Side-chain changes in a minibinder for an oncomodulin-like protein

The target is an oncomodulin-like protein from Neobatrachia.

Target sequence: MYKNTYYTENTGSRYKMTSYLSECNIDAALSECKEPGTFKAMKFFRTSEISKLAPAQVKEIFKLLDSNGDESLDKEDVAVFLQKFQSTARSLTDQEICGFFAEGDPNNDGKIGVNEFQDMVLKSAKE

Starting binder sequence: MSDEEELEELEMLLMRYLAERREVVDPADNRLFKRRYRASRRGNSEAVRREIRMIERLIEGLDRREEYLDRQIRATERRIREVMARLAAQ

Every structure and every effect on binding described here is a computer prediction, not a measurement.

The first trial makes D26->G/N30->L/E66->F in the starting binder and is predicted to be strongly deleterious. Originally, binder N30 hydrogen-bonds to target S67 and K84, binder E66 forms a salt bridge with target K16, and binder D26 grazes target S67. Leucine and phenylalanine cannot make those polar links, and glycine may loosen the helix. The variant cannot be placed reliably on the target, so these explanations are only inferences.

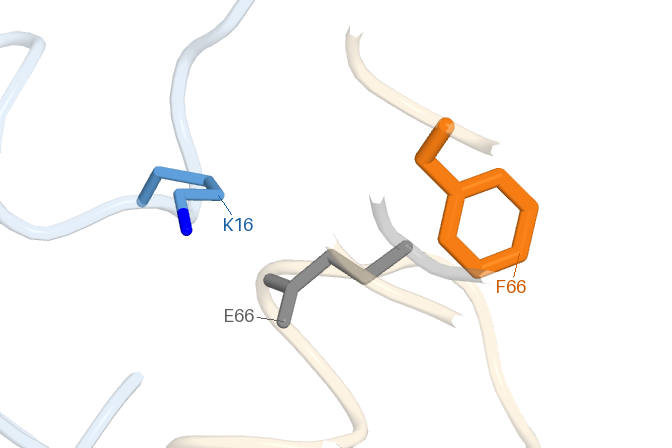
Binder E66->F near target K16, overlaid on the earlier pose, with the old side chain gray, the new one orange and target residues blue. In every panel, a dashed line is a polar contact in that particular model; a bond that most other predictions lack is treated as absent in the text.

The start remains the incumbent, or best design so far, and R22->A/K34->H scores far below it. Binder R22 has no consistent partner, whereas binder K34 lies against target E76 and forms a salt bridge with target D77. No dependable pose emerges, but a shorter, mostly uncharged histidine seems a poor match for this acidic patch.

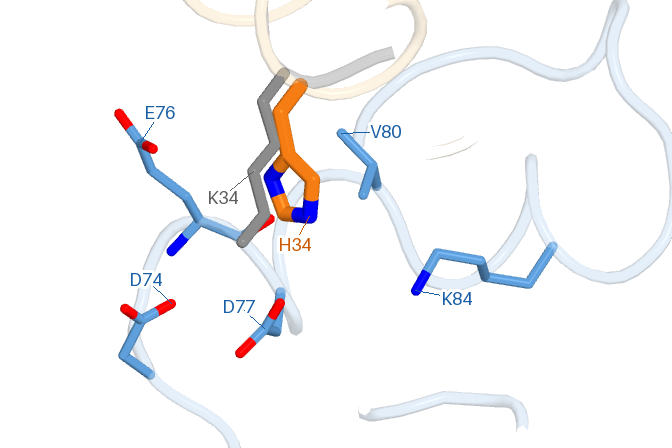
Binder K34->H on the earlier pose, with target D74, E76, D77, V80 and K84.

L18->M/E77->S is predicted to be neutral and is not kept. Neither binder position holds a contact before or after. The binder shifts, pairing its K34 with target D74 and its D63 with target K16, yet these salt bridges bring no net gain.

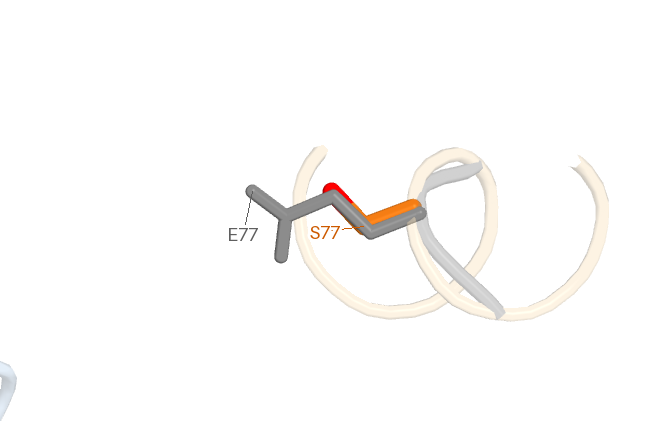
Binder E77->S, with the old binder laid onto the new pose and no target residue near enough to draw.

F33->I/R38->Q/D63->I is far inferior by the score. The ring of binder F33 spans target V80, Q83, K84 and S87, while isoleucine, in a shifted pose, reaches only V80 and Q83. Binder Q38 replaces a salt bridge to target E76 with a hydrogen bond, and binder I63 gives up the hydrogen bond to target S87. Any of these losses could contribute.

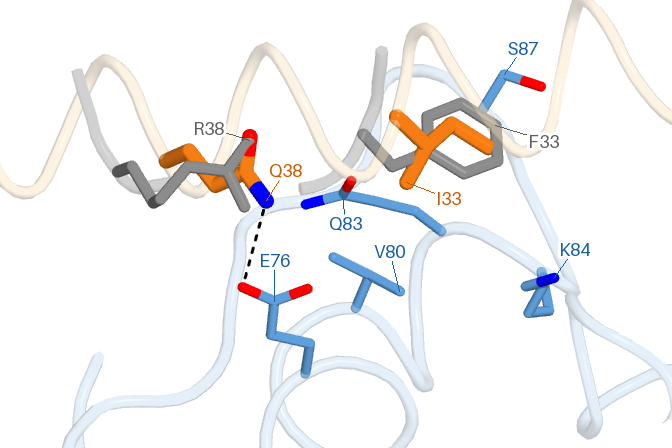
Binder F33->I/R38->Q with target E76, V80, Q83, K84 and S87.

The next trial, K34->N/D70->W, is predicted to be severely damaging and yields no trustworthy pose. Binder D70 has no steady contact to lose, but asparagine at binder position 34 removes the positive charge facing target E76 and D77. Suspicion again falls on losing the lysine, though the bulky tryptophan may share the blame.

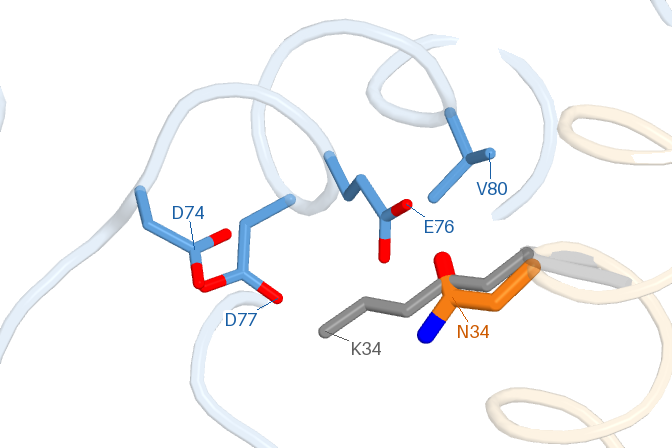
Binder K34->N on the earlier pose, with target D74, E76, D77 and V80.

R21->F/E77->S is predicted to be beneficial and becomes the incumbent. Binder R21 only brushes target G12 and K16, whereas F21 rests against target Y15. The pose shifts, bringing binder D70 and I73 to the same tyrosine and binder D26 into a salt bridge with target K84. Binder S77 merely skims target G12 and was part of a neutral trial, so the aromatic pairing is the likelier cause, although it is not tested alone.

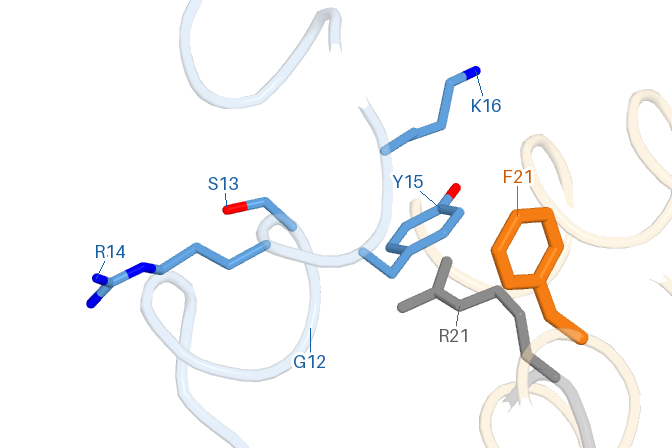
Binder R21->F with target G12, S13, R14, Y15 and K16.

Against this new incumbent, M15->Y/R36->L scores far lower. Binder M15 has only a glancing contact with target Y7, as does binder R36 with target Q83 and S91. Such light contacts do not explain the drop, and the variant has no reliable pose to inspect.

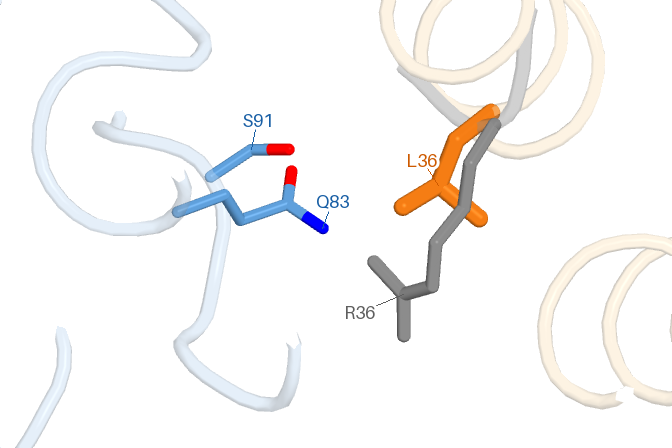
Binder R36->L on the earlier pose, with target Q83 and S91.

F21->M/R22->D/F33->Q is predicted to be deleterious. The binder moves, and its positions 21, 70 and 73 all let go of target Y15, although binder D22 now touches that ring. Binder Q33 hydrogen-bonds to the backbone of target S87 but no longer covers target K84. The new contacts apparently cannot replace the broad surfaces of the phenylalanines.

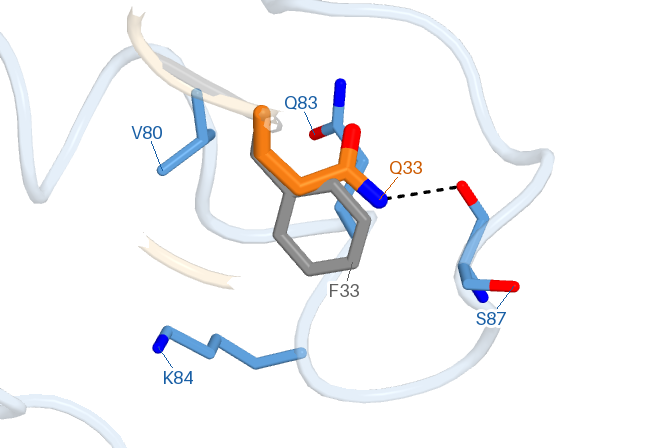
Binder F33->Q with target V80, Q83, K84 and S87.

D29->K/N30->D scores above the incumbent and is carried forward. Binder position 29, previously unengaged, now hydrogen-bonds to target S87. Binder D30 stays against target S67 and K84 and turns a hydrogen bond with that lysine into a salt bridge, while binder D26 switches from target K84 to S67. Together these changes seem to outweigh having binder D30 near the like charge of target D77.

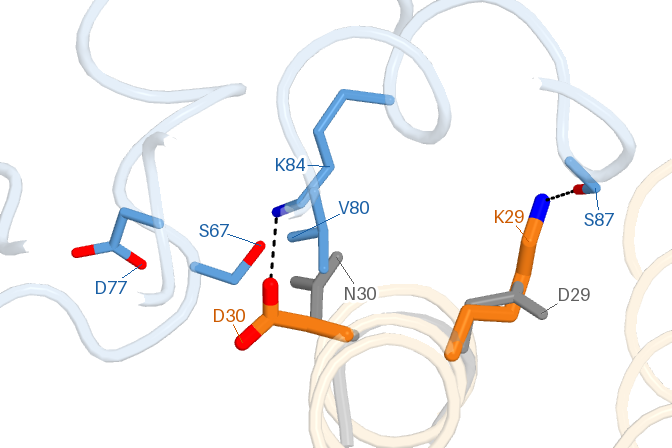
Binder D29->K/N30->D with target S67, D77, V80, K84 and S87.

E56->N/S77->E/M84->Y is predicted to be advantageous and takes over as incumbent. The restored binder E77 reaches further than serine, lying against target Y7 and hydrogen-bonding to target S13, backbone included. Binder Y84 meets target E9 with a hydrogen bond that methionine did not offer, and binder position 56 stays out of contact. Elsewhere, binder L18 settles against target S13, and binder R22 against target Y15 and L64. A wider hold on the target's N-terminal stretch may explain the gain.

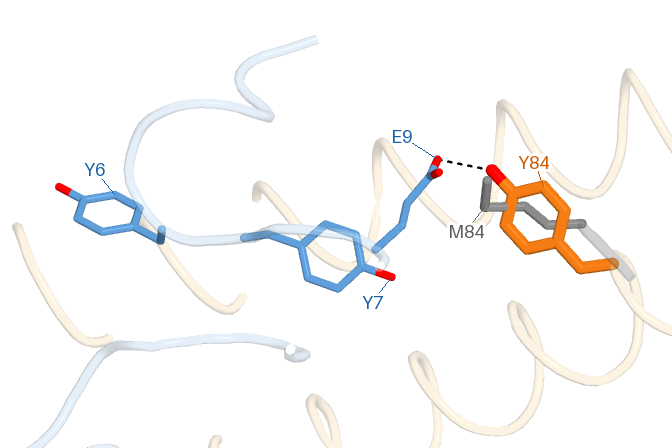
Binder M84->Y with target Y6, Y7 and E9.

R22->M/Y84->M scores level with the incumbent, which stays. Methionine at binder position 22 keeps arginine's packing with target Y6 and Y15 but not L64. Reverting binder position 84 removes the link to target E9, which suggests that this link is not essential to the previous gain.

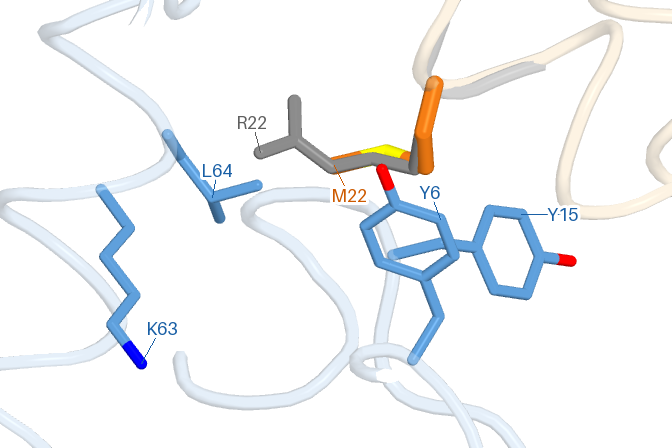
Binder R22->M with target Y6, Y15, K63 and L64.

R22->A/D63->N is predicted to be tolerated but is not adopted. Binder A22 retains only target Y6, so a long side chain appears optional here. Binder N63 preserves aspartate's hydrogen bond to target S87, a bond that needs no charge. Binder K29 loses its own bond to that serine at no evident cost.

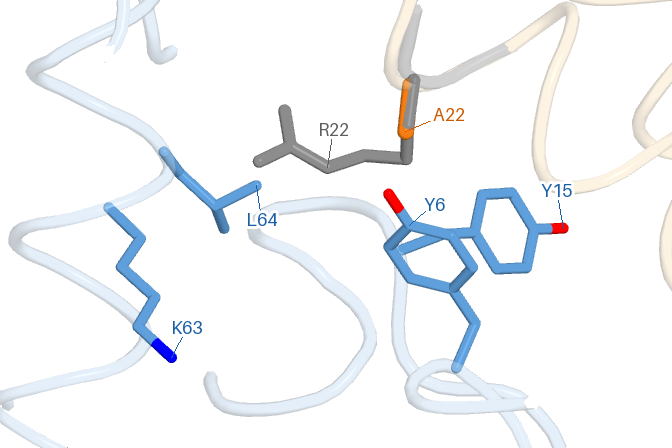
Binder R22->A with target Y6, Y15, K63 and L64.

By the score, D26->I/I73->W is inferior. Binder I26 touches target S67 but cannot hydrogen-bond to it as aspartate does. Binder W73 extends beyond target Y15 to G12 and S13, while binder L18, F21 and R22 each lose some packing along that loop. The large ring may be displacing its neighbors, though the missing hydrogen bond could also matter.

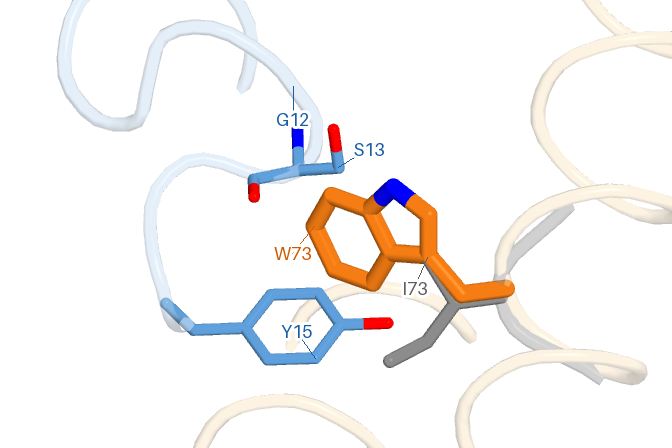
Binder I73->W with target G12, S13 and Y15.

E23->Y/D26->N is predicted to be neutral, leaving the incumbent in place. Binder position 23 loses its hydrogen bond and packing with target Y6, and binder N26 drops the bond to target S67, only grazing it and target Y15. Either these bonds count for little, or a new one from binder R22 to the backbone of target R14 compensates.

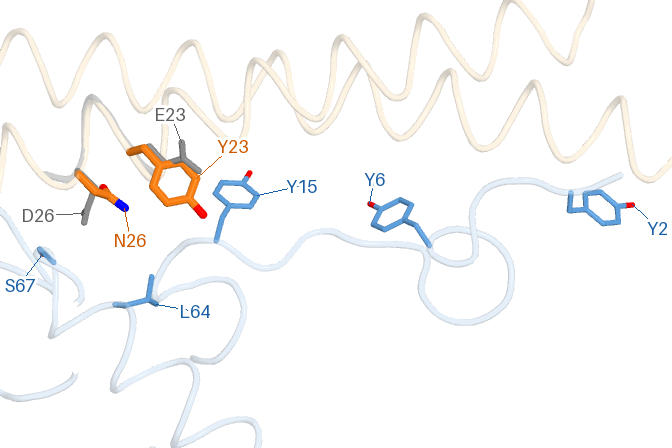
Binder E23->Y/D26->N with target Y2, Y6, Y15, L64 and S67.

F21->R/F33->N scores far below the incumbent. Binder R21 finds the backbone of target R14 but abandons target Y15 and puts a positive charge beside target K16. Binder N33 covers target V80 and Q83 without reaching K84 or S87. The result fits a preference for aromatic rings at both sites, without separating their contributions.

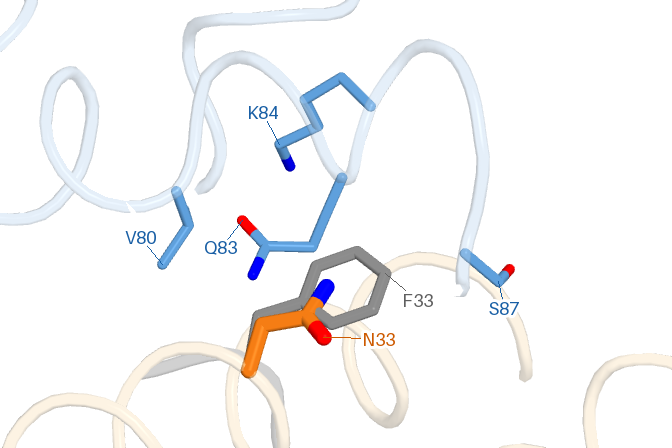
Binder F33->N with target V80, Q83, K84 and S87.

With M15->L/D63->N, the score is essentially unchanged, and the incumbent stands. Binder M15 lies against target Y2, whereas leucine just skims target N4, so that packing looks dispensable. Binder N63 again keeps the hydrogen bond to target S87 while binder K29 loses its own.

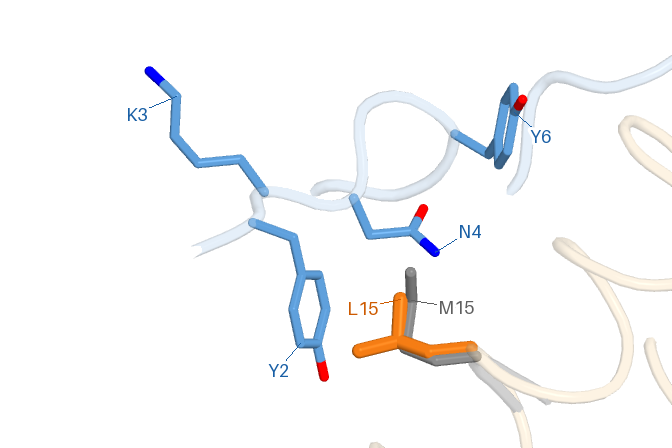
Binder M15->L with target Y2, K3, N4 and Y6.

M15->L/R41->N is predicted to be tolerated, without displacing the incumbent. Both binder positions lose contact with the target. Binder R41 forms a salt bridge with target D94 but also sits near target K75, so removing it may give up an attraction and a repulsion that roughly cancel.

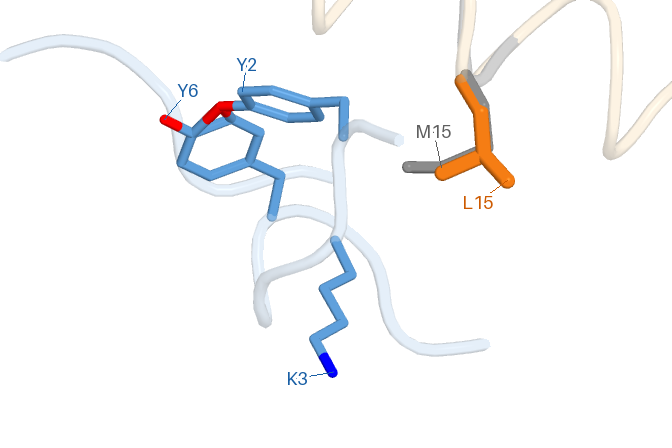
Binder M15->L with target Y2, K3 and Y6.

The trial of L14->W/R22->W/D30->I is predicted to be damaging. Binder position 14 moves from target Y7 to Y6, while binder position 22 leaves target Y6 and keeps Y15 and L64. Binder I30 still touches target S67 and K84 but has no charge to pair with the lysine, which also loses contact with binder F33. The broken salt bridge is a plausible cause, as is the added bulk.

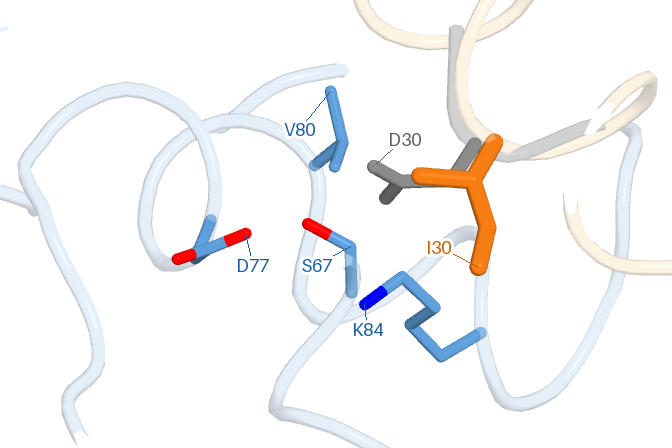
Binder D30->I with target S67, D77, V80 and K84.

E11->Y/D30->E/R36->Y is far inferior by the score, and its placement is uncertain. In the incumbent, binder E11 rests on target M1 near the like-charged target E9, binder D30 pairs with target K84, and binder R36 hydrogen-bonds to target Q83 and the backbone of target S87. Glutamate may be too long for position 30, or tyrosine may fail to reproduce arginine's bonds.

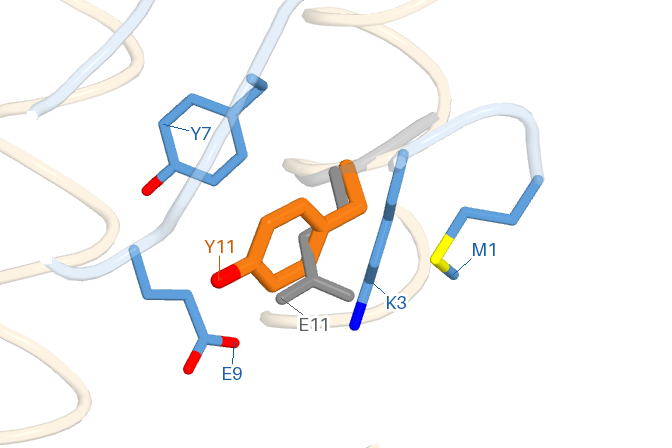
Binder E11->Y on the earlier pose, with target M1, K3, Y7 and E9.

The best design overall comes from the tenth trial. It differs from the start by R21->F/D29->K/N30->D/E56->N/M84->Y, scores far above it, and has a confidently predicted interface.

Final binder sequence: MSDEEELEELEMLLMRYLAEFREVVDPAKDRLFKRRYRASRRGNSEAVRREIRMINRLIEGLDRREEYLDRQIRATERRIREVYARLAAQ

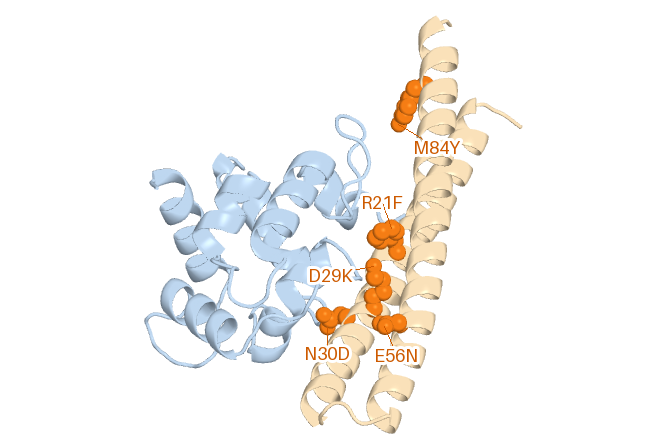
The final complex, with the target pale blue, the binder pale orange and side chains that differ from the start as orange spheres.

Because every trial combines substitutions, the preferences of single positions are inferred. The predictions favor a binder whose first helix carries two aromatic anchors: F21 against target Y15, and F33 across target V80, Q83, K84 and S87. Nearby they favor matched charges, with binder D30 facing target K84 and binder K34 and R38 facing the acidic patch at target E76 and D77. Binder R36 adds hydrogen bonds around target Q83 and S87. On the binder's second helix, they favor a hydrogen-bonding residue at 63 for target S87, D70 and a modestly sized I73 beside target Y15, and E77 reaching target Y7 and S13.

Binder positions 15, 22, 23, 26, 41 and 84 accept at least some substitutions with little predicted effect. The predictions argue against replacing either anchor with a nonaromatic residue, removing the positive charges at binder positions 34, 36 and 38, putting hydrophobic side chains at 30 or 63, and crowding the target's N-terminal stretch with tryptophan.